User: What is the target?

Expert: It is the polymerase beta nucleotidyltransferase domain-containing protein of Thermodesulfovibrio aggregans, possibly just one domain of it. The structures and binding outcomes discussed here all come from computational prediction, not measurement.

User: The target sequence is: MKKMIVLEEIIEKIPAELAPNDIPTEIEAIYLYGSILKGKLRTESDIDIAILPNHRVDEMKALELISKIESVFTKIFKKFGISNEVSVLNMRSKYVSIELLHNIILNGVCIYEKSEVEHFEFKNFVIREYSDFKPFLKKFRAEKYGIIY

The starting 65-residue minibinder is: QRYPLDSEQAQKFNRAAYRAIKKKKAESDGKDSSERAITRQALEELLKESDDPDFKEFLYDILNQ

A model of the two together, with the target as the first chain:
């Protein structure tokens, strides 16, 4: 019989489940985000993980890191009886919107941090970029949909 | 200048790419191949197999950085 475990308790235990050598040195931070934080992990839903590689990692290397991190977290969640697919996002990808990054750093849970300075600098960059983007988005929505912020 | 892919489509492509890398790496376990060589092979195979021109462009950009 499967013991019921509250998702919040699992999330709190994840940092302890990471072995020192499981995380590539090129990764500065890792976040959990998305539905798992809201206690809404349906069978077909992915577990959302985001990694922050250092600024020298190219896209091909980022895919290598993502593949390794997907395997690490698949094993960790399997220990808790969770077999949902793990989806890993590269936070430095040119295809990731500033709105999504802002949501991850604001509402996500940082479960790994290699360098406090590198992580802090990235968060400040996202906050600044979002602040510039947010006035533009408000103007666009006001013009198209009549929405005032 | 070429317009970038939308974020949601790019995330789907990214997932397809790294899952192919994971599969190729598992098939190559115990071989003396570098991770970068395995990654390149996986992406090149996807590029050849795909009929989606947006996905081909996504893969091409990564392979030619």
């Amino acid at each position: 019989m499967k013991k019921m475990i509250v998702l919040e308790e699992i999330i709190e235990k994840i940092p302890a489940e990471l072995a020192p050598n499981d995380i590539p040195t090129e990764i500065e931070a890792i976040y959990l985000y998305g539905s798992i934080l809201k206690g809404k992990l349906r069978t077909e839903s992915d577990i959302d993980i985001a990694i922050l590689p250092n600024h020298r990692v190219d896209e091909m290397k980022a895919l290598e890191l993502i593949s390794k991190i997907e395997s690490v977290f698949t094993k960790i969640f399997k220990k808790f009886g969770i077999s949902n697919e793990v989806s890993v996002l590269n936070m430095r990808s040119k295809y990731v919107s500033i709105e999504l990054l802002h949501n991850i750093i604001l509402n996500g849970v940082c479960i790994y941090e290699k360098s406090e300075v590198e992580h802090f600098e990235f968060k400040n960059f996202v906050i600044r970029e979002y602040s510039d983007f947010k006035p533009f988005l408000k103007k666009f929505r006001a013009e198209k949909y009549g929405i005032i912020y | 200048q070429r317009y970038p892919l939308d974020s949601e489509q790019a995330q789907k492509f990214n997932r397809a790419a790294y899952r192919a890398i994971k599969k190729k790496k598992a098939e190559s376990d115990g071989k003396d191949s570098s991770e970068r060589a395995i990654t390149r092979q996986a992406l090149e195979e996807l590029l050849k197999e795909s009929d989606d021109p947006d996905f081909k462009e996504f893969l091409y950009d990564i392979l030619n950085q």

Where does it sit?

Expert: Its three helices meet a site made of the target's helix from Glu59 to Glu70, the strand around Val88 and the loop bearing Tyr95. Each variant mutates the parent, meaning the best binder so far, and is compared with it.

User: Binder Arg19 grazes target Glu85 and Val86, and Lys22 forms a salt bridge with target Glu70. Does predicted binding get worse or better with R19L/K22M?

Expert: Much worse, with no reliable bound structure. Removing two positive charges near glutamates may matter, but neither mutation can be blamed individually.

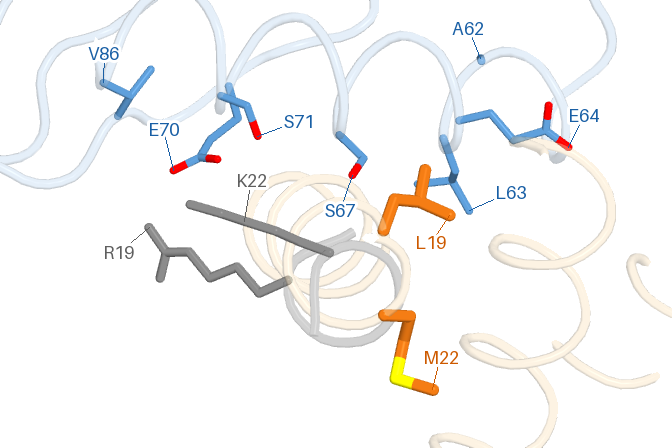
R19L/K22M overlaid on the parent's pose near target Glu70 and Val86, with old side chains gray, new ones orange and target residues blue. The close-ups each come from a single predicted structure, whose polar contacts are dashed; the discussion ignores those that don't recur across predictions.

User: Could K22I/L43I boost predicted affinity? It replaces that lysine and Leu43, which rests against target Leu63.

Expert: No, it is predicted to reduce binding sharply, and the model cannot place the binder with confidence. Isoleucine branches close to the backbone and may fit these helices poorly.

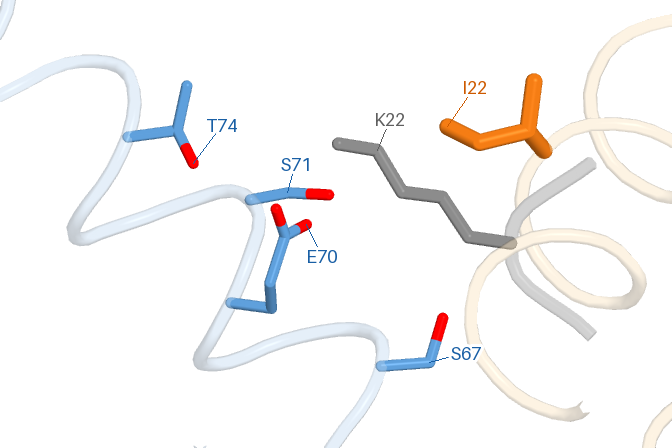
K22I overlaid on the parent's pose near target Ser67 and Glu70.

User: Binder Leu5 lies against target Tyr95, and the binder's own Leu63 skims target Met60. With L5K/L63M, would modelled binding get stronger?

Expert: No, it is predicted to weaken. Lys5 finds no lasting contact, while Met63 still only skims. Losing nonpolar cover for target Tyr95 is one plausible cause.

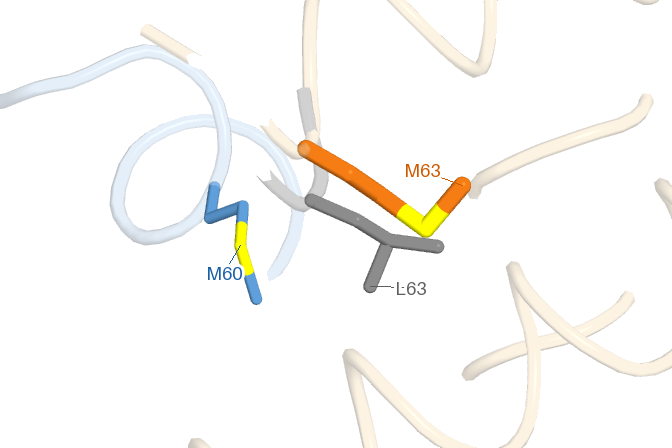
L63M beside target Met60.

User: L5V/R15L/Q65R changes Leu5, along with Arg15, which brushes target Asp46 and Ser87, and Gln65, which hydrogen-bonds to target Glu59's backbone. Is it predicted to strengthen or weaken binding?

Expert: To weaken it greatly. No dependable pose emerges, so the cause is unclear, though leucine is an unpromising neighbor for the target's aspartate.

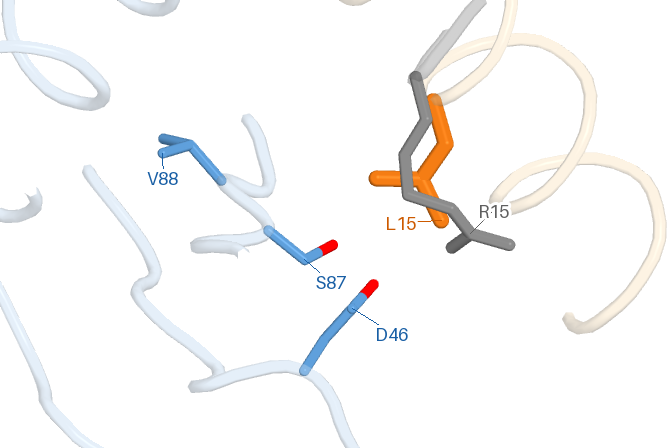
R15L overlaid on the parent's pose near target Asp46 and Ser87.

User: Binder Thr39 packs against target Met60 and Glu64. Up, down, or flat: predicted binding after R15K/T39A?

Expert: Down. Lys15 gains a salt bridge to target Asp46 and binder Leu43 reaches Met60, but Ala39 hardly meets threonine's former partners. That lost packing may outweigh the gains.

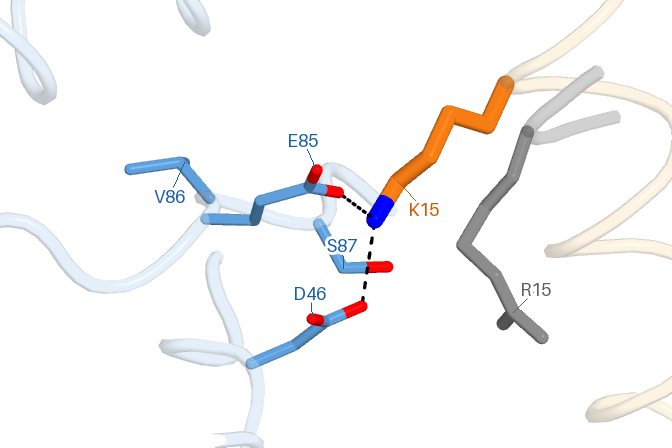
R15K near target Asp46 and Glu85.

User: Is computed binding worse or better with K22R/L43M, replacing the binder's partners for target Glu70 and Leu63?

Expert: Far worse, most likely, with no trustworthy pose. Arginine keeps the charge, so perhaps side-chain shape at one of these positions is responsible.

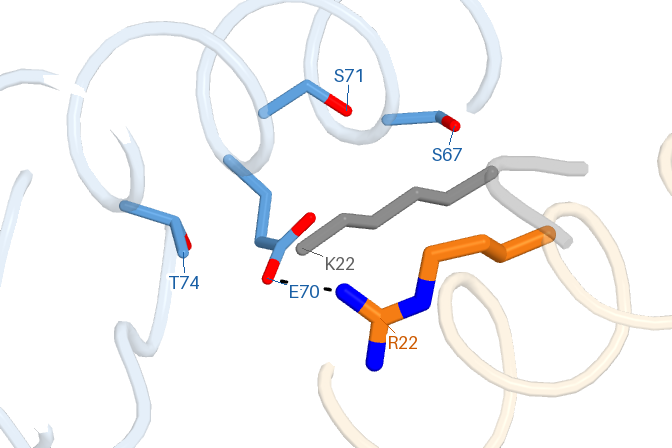
K22R near target Ser67 and Glu70.

User: Binder Phe58 leans on target Tyr95, and Ile62 on target Glu59, Met60 and Leu63. Could F58L/I62M boost predicted affinity?

Expert: No, it is expected to cut binding heavily, leaving the binder's placement uncertain. Both replacements are hydrophobic, which suggests that the ring at 58 or the branched shape at 62 matters.

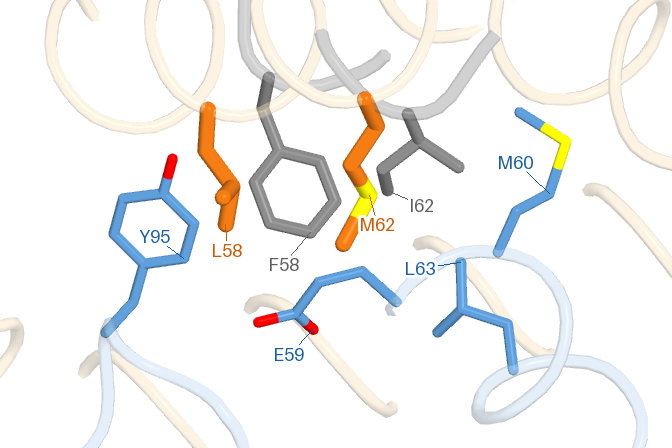
F58L/I62M overlaid on the parent's pose near target Met60, Leu63 and Tyr95.

User: Binder Tyr18 covers target Ile66 and Glu70 and hydrogen-bonds to the backbone of Val86 and Val88. Gln11 just reaches target Leu89 and Leu100, as Arg19 does Glu85. Would Q11S/Y18H/R19K be predicted to bind more strongly?

Expert: No, it is expected to bind far more weakly, and no convincing complex forms. Polar histidine may suit the patch around Ile66 poorly, but the three mutations cannot be separated.

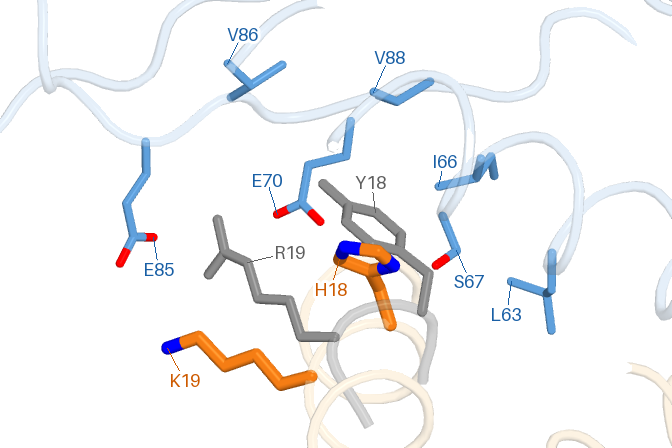
Y18H/R19K overlaid on the parent's pose near target Ile66, Glu70 and Glu85.

User: Binder Asn14 makes faint contact with target Leu63, Ile66 and Val88, and Phe58 sits on Tyr95. Is N14M/F58Y predicted to strengthen or weaken binding?

Expert: To strengthen it, so this becomes the parent. Met14 packs against target Leu89 and Asn90, and Tyr58 stays on Tyr95. Binder Glu35 also pairs with target Lys68, and Leu43 reaches Met60. Methionine plausibly suits its greasy surroundings better than asparagine, although either mutation could contribute.

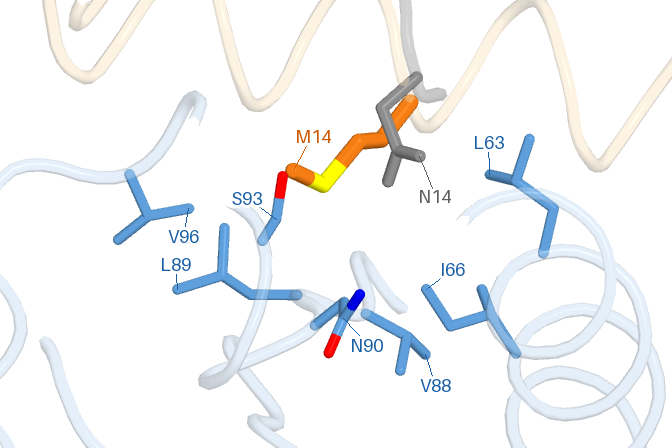
N14M among target Leu63, Val88, Leu89 and Asn90.

User: In this parent, Ser7 grazes target Leu100 and Gln11 hydrogen-bonds to target Tyr33. Up, down, or flat: predicted binding after S7D/Q11K?

Expert: Up, and both are carried forward. Asp7 hydrogen-bonds to the side chain and backbone of target Ser97 and touches Leu100. Lys11 forms a salt bridge with target Asp48 and lies along Leu89. Binder Ala10 settles on Tyr95, while Tyr18 loses its bond to Val88. The well-matched polar pairs probably anchor the start of the first helix.

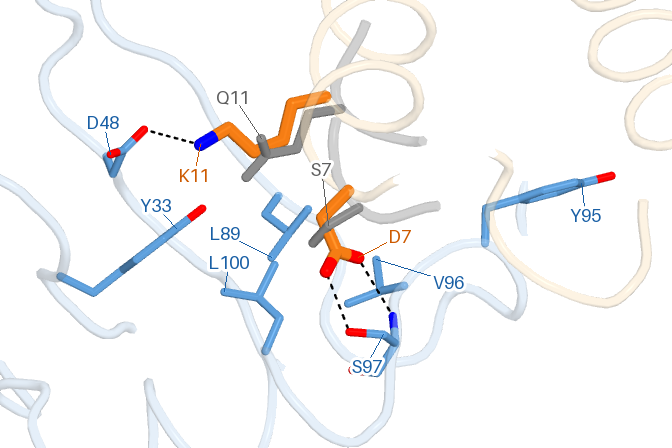
S7D/Q11K near target Asp48, Leu89, Ser97 and Leu100.

User: Binder Arg15 now pairs with target Asp46, and Glu35 with target Lys68 while lying against the like-charged Glu64. Is modelled binding worse or better with R15K/E35D?

Expert: Most likely neither, so the parent stays. Lys15 bridges both Asp46 and Glu85 on the target, and Asp35 keeps the attraction to Lys68 and the repulsion from Glu64. Unchanged charges may explain the level result.

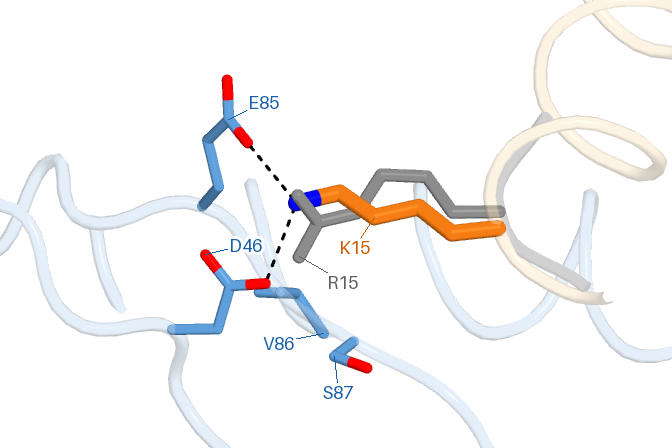
R15K near target Asp46 and Glu85.

User: Could Y3L/R15K boost predicted affinity? Besides that arginine, it replaces Tyr3, which brushes target Lys94 and Phe136.

Expert: No, binding is expected to stay level. Leu3 only brushes Lys94, Lys15 again bridges both target acids, and binder Gln65 loses its hydrogen bond to Glu59. The extra bridge seems to add little, unless the losses mask it.

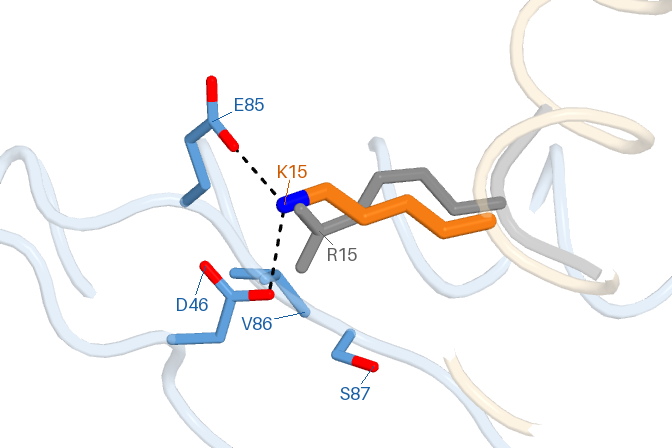
R15K with target Asp46, Glu85 and Ser87.

User: Binder Arg2 sits near the like-charged target Lys94, and Arg36 pairs with target Asp58 while covering Met60. With R2F/R36Y, would computed binding get stronger?

Expert: No, predicted binding stays about the same. Phe2 meets target Tyr95 and Tyr36 stays on Met60, but the Asp58 bridge goes, as do binder Thr39's contacts with Glu64 and Arg40's with Met60. Gains and losses may cancel.

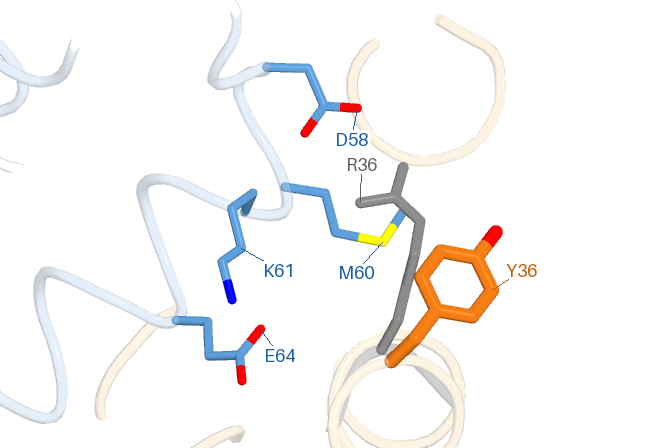
R36Y near target Asp58 and Met60.

User: Binder Tyr18 now rests on target Ile66, Ser67 and Glu70, and Glu35 on Glu64 and Lys68. Is Y18V/E35Q predicted to strengthen or weaken binding?

Expert: Neither. Val18 keeps Ile66 and Ser67, and binder Lys22 gains contact with Ser67. Gln35 sheds both the salt bridge and the repulsion. A smaller nonpolar residue apparently suffices at 18, at least in this combination.

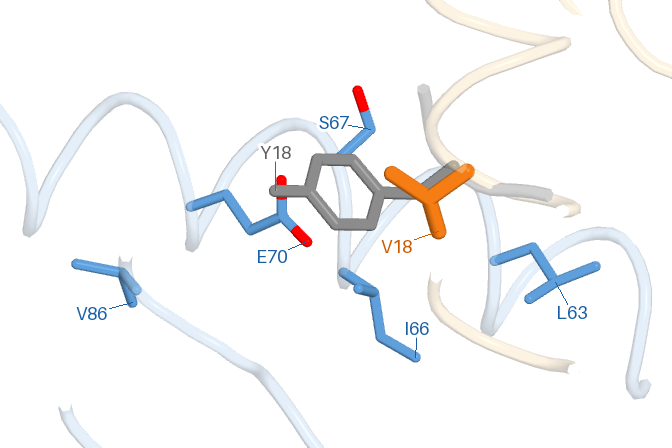
Y18V near target Ile66, Ser67 and Glu70.

User: Binder Arg2 and Tyr3 lie near target Lys94, and Leu43 packs against target Met60 and Leu63. Up, down, or flat: predicted binding after R2Q/Y3K/L43E?

Expert: Far down, with no reliable pose. Pressing a carboxylate against two hydrophobic side chains is a likely cost, though the other mutations may share the blame.

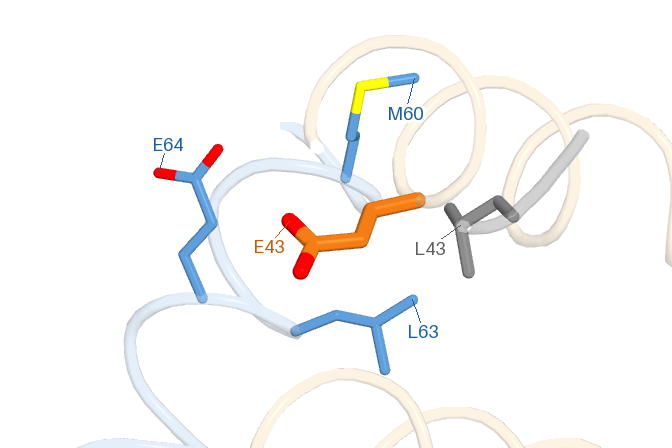
L43E overlaid on the parent's pose near target Met60, Leu63 and Glu64.

User: Binder Tyr3 grazes target Lys94 and Phe136, and binder Leu63 grazes target Met60. Is predicted binding worse or better with Y3H/L63H?

Expert: Worse, most likely. His3 gains a backbone hydrogen bond to Lys94 and touches Tyr95, while His63 remains marginal, so the contacts don't explain it. Both variants replacing binder Leu63 decline, hinting that it supports the binder's own fold.

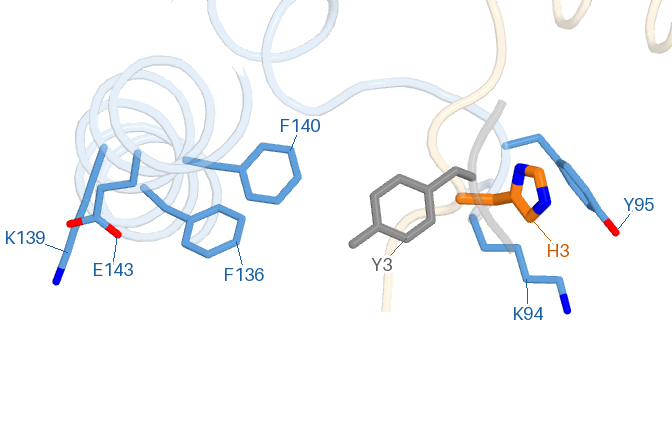
Y3H near target Lys94, Tyr95 and Phe136.

User: Could R2Q/T39Q boost predicted affinity? Arg2 is near target Lys94, and Thr39 packs against target Met60 and Glu64, hydrogen-bonding to the latter.

Expert: No, it is predicted to reduce binding greatly. Gln2 has no stable partner, while Gln39 keeps Met60 and the hydrogen bond. Binder Tyr18 gains target Leu63 and Arg19 pairs with Glu70, but Glu35 loses Lys68 and Leu43 loses Leu63. The longer glutamine at 39 may displace the second helix.

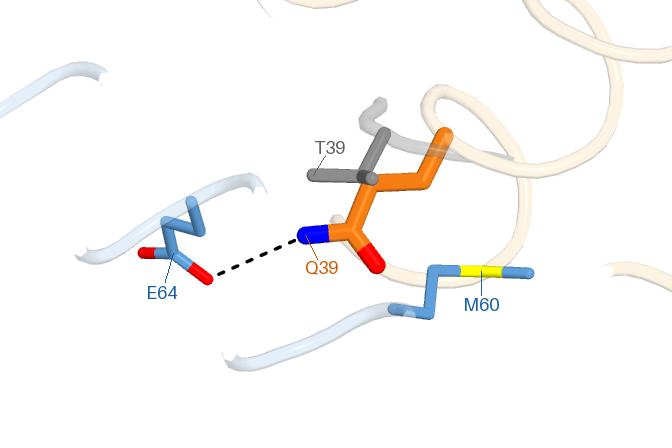
T39Q beside target Met60 and Glu64.

User: Binder Arg15 pairs with target Asp46, Lys22 pairs with Glu70 and hydrogen-bonds to Ser71, and Lys25 skims Lys68. With R15K/K22A/K25R, would modelled binding get stronger?

Expert: Yes, it is predicted to, making this the new parent. Lys15 bridges target Asp46 and Glu85, Ala22 merely grazes Ser67, and Arg25 hydrogen-bonds to Ser67 and lies against Lys68. Binder Tyr18 regains Val88 and Ile21 reaches Glu64, while Thr39 loses Glu64 and Leu43 loses Leu63.

Earlier variants with R15K brought no predicted gain, so the other two mutations probably matter, perhaps by letting the first helix settle closer. The Glu70 salt bridge appears dispensable.

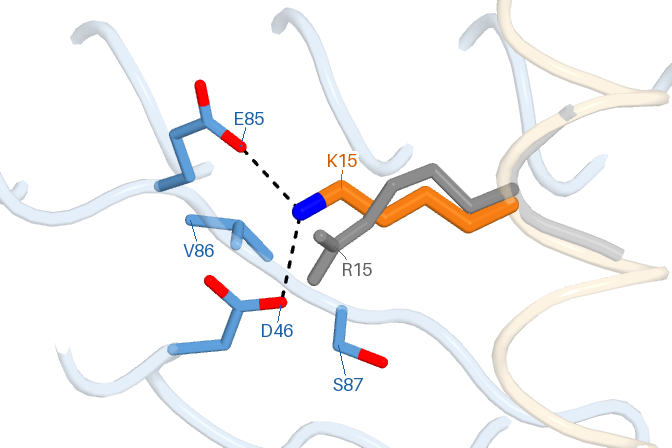
R15K among target Asp46, Glu85, Val86 and Ser87.

User: Binder Arg2 now brushes target Lys94 and Tyr95, and Ser33 has no regular partner. Is R2N/S33L predicted to strengthen or weaken binding?

Expert: Neither. Asn2 and Leu33 make no lasting contact, though binder Thr39 recovers its hydrogen bond to target Glu64. Both loop positions seem too peripheral to matter much.

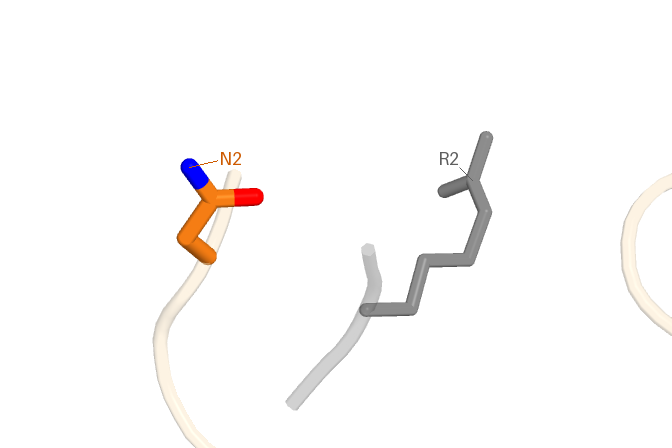
R2N with the parent overlaid on the variant's pose, and no target residue close enough to draw.

User: Which design is best overall?

Expert: The one carrying S7D/Q11K/N14M/R15K/K22A/K25R/F58Y, predicted to bind far better than the start, with a confidently modelled interface.

Its sequence is: QRYPLDDEQAKKFMKAAYRAIAKKRAESDGKDSSERAITRQALEELLKESDDPDFKEYLYDILNQ

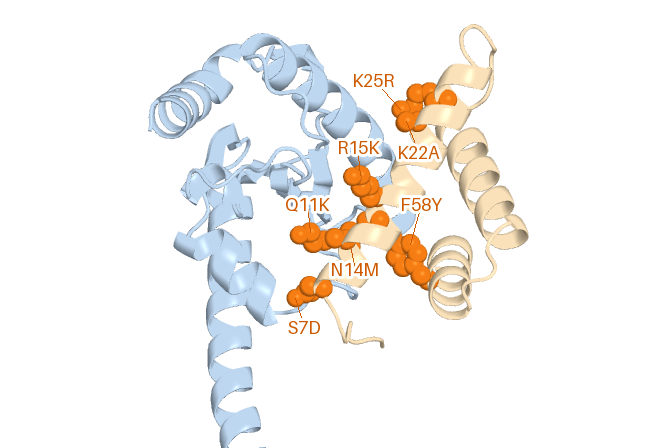
The final complex, with the target pale blue, the binder pale orange and side chains that differ from the start as orange spheres.

User: What does this target want from a binder?

Expert: The predictions favor a hydrophobic center. Binder Met14, Ala17, Ile21 and Ile62 surround target Leu63, Tyr18 covers Ile66 and Val88, and Thr39 and Ile62 meet Met60. Target Tyr95 takes Ala10, an aromatic ring at 58 and a hydrogen bond from Asp61.

Around that center, they favor matched polar partners: binder Asp7 for target Ser97, lysines at 11 and 15 for Asp48, Asp46 and Glu85, and Arg25 for Ser67, alongside a small residue at 22. Binder positions 2, 33, 35 and 36 look more forgiving.

They argue against charge at binder position 43, a smaller or longer side chain at 39, and replacing binder Leu5, Ile62 or Leu63. Mutations always come in groups here, so these preferences remain inferences.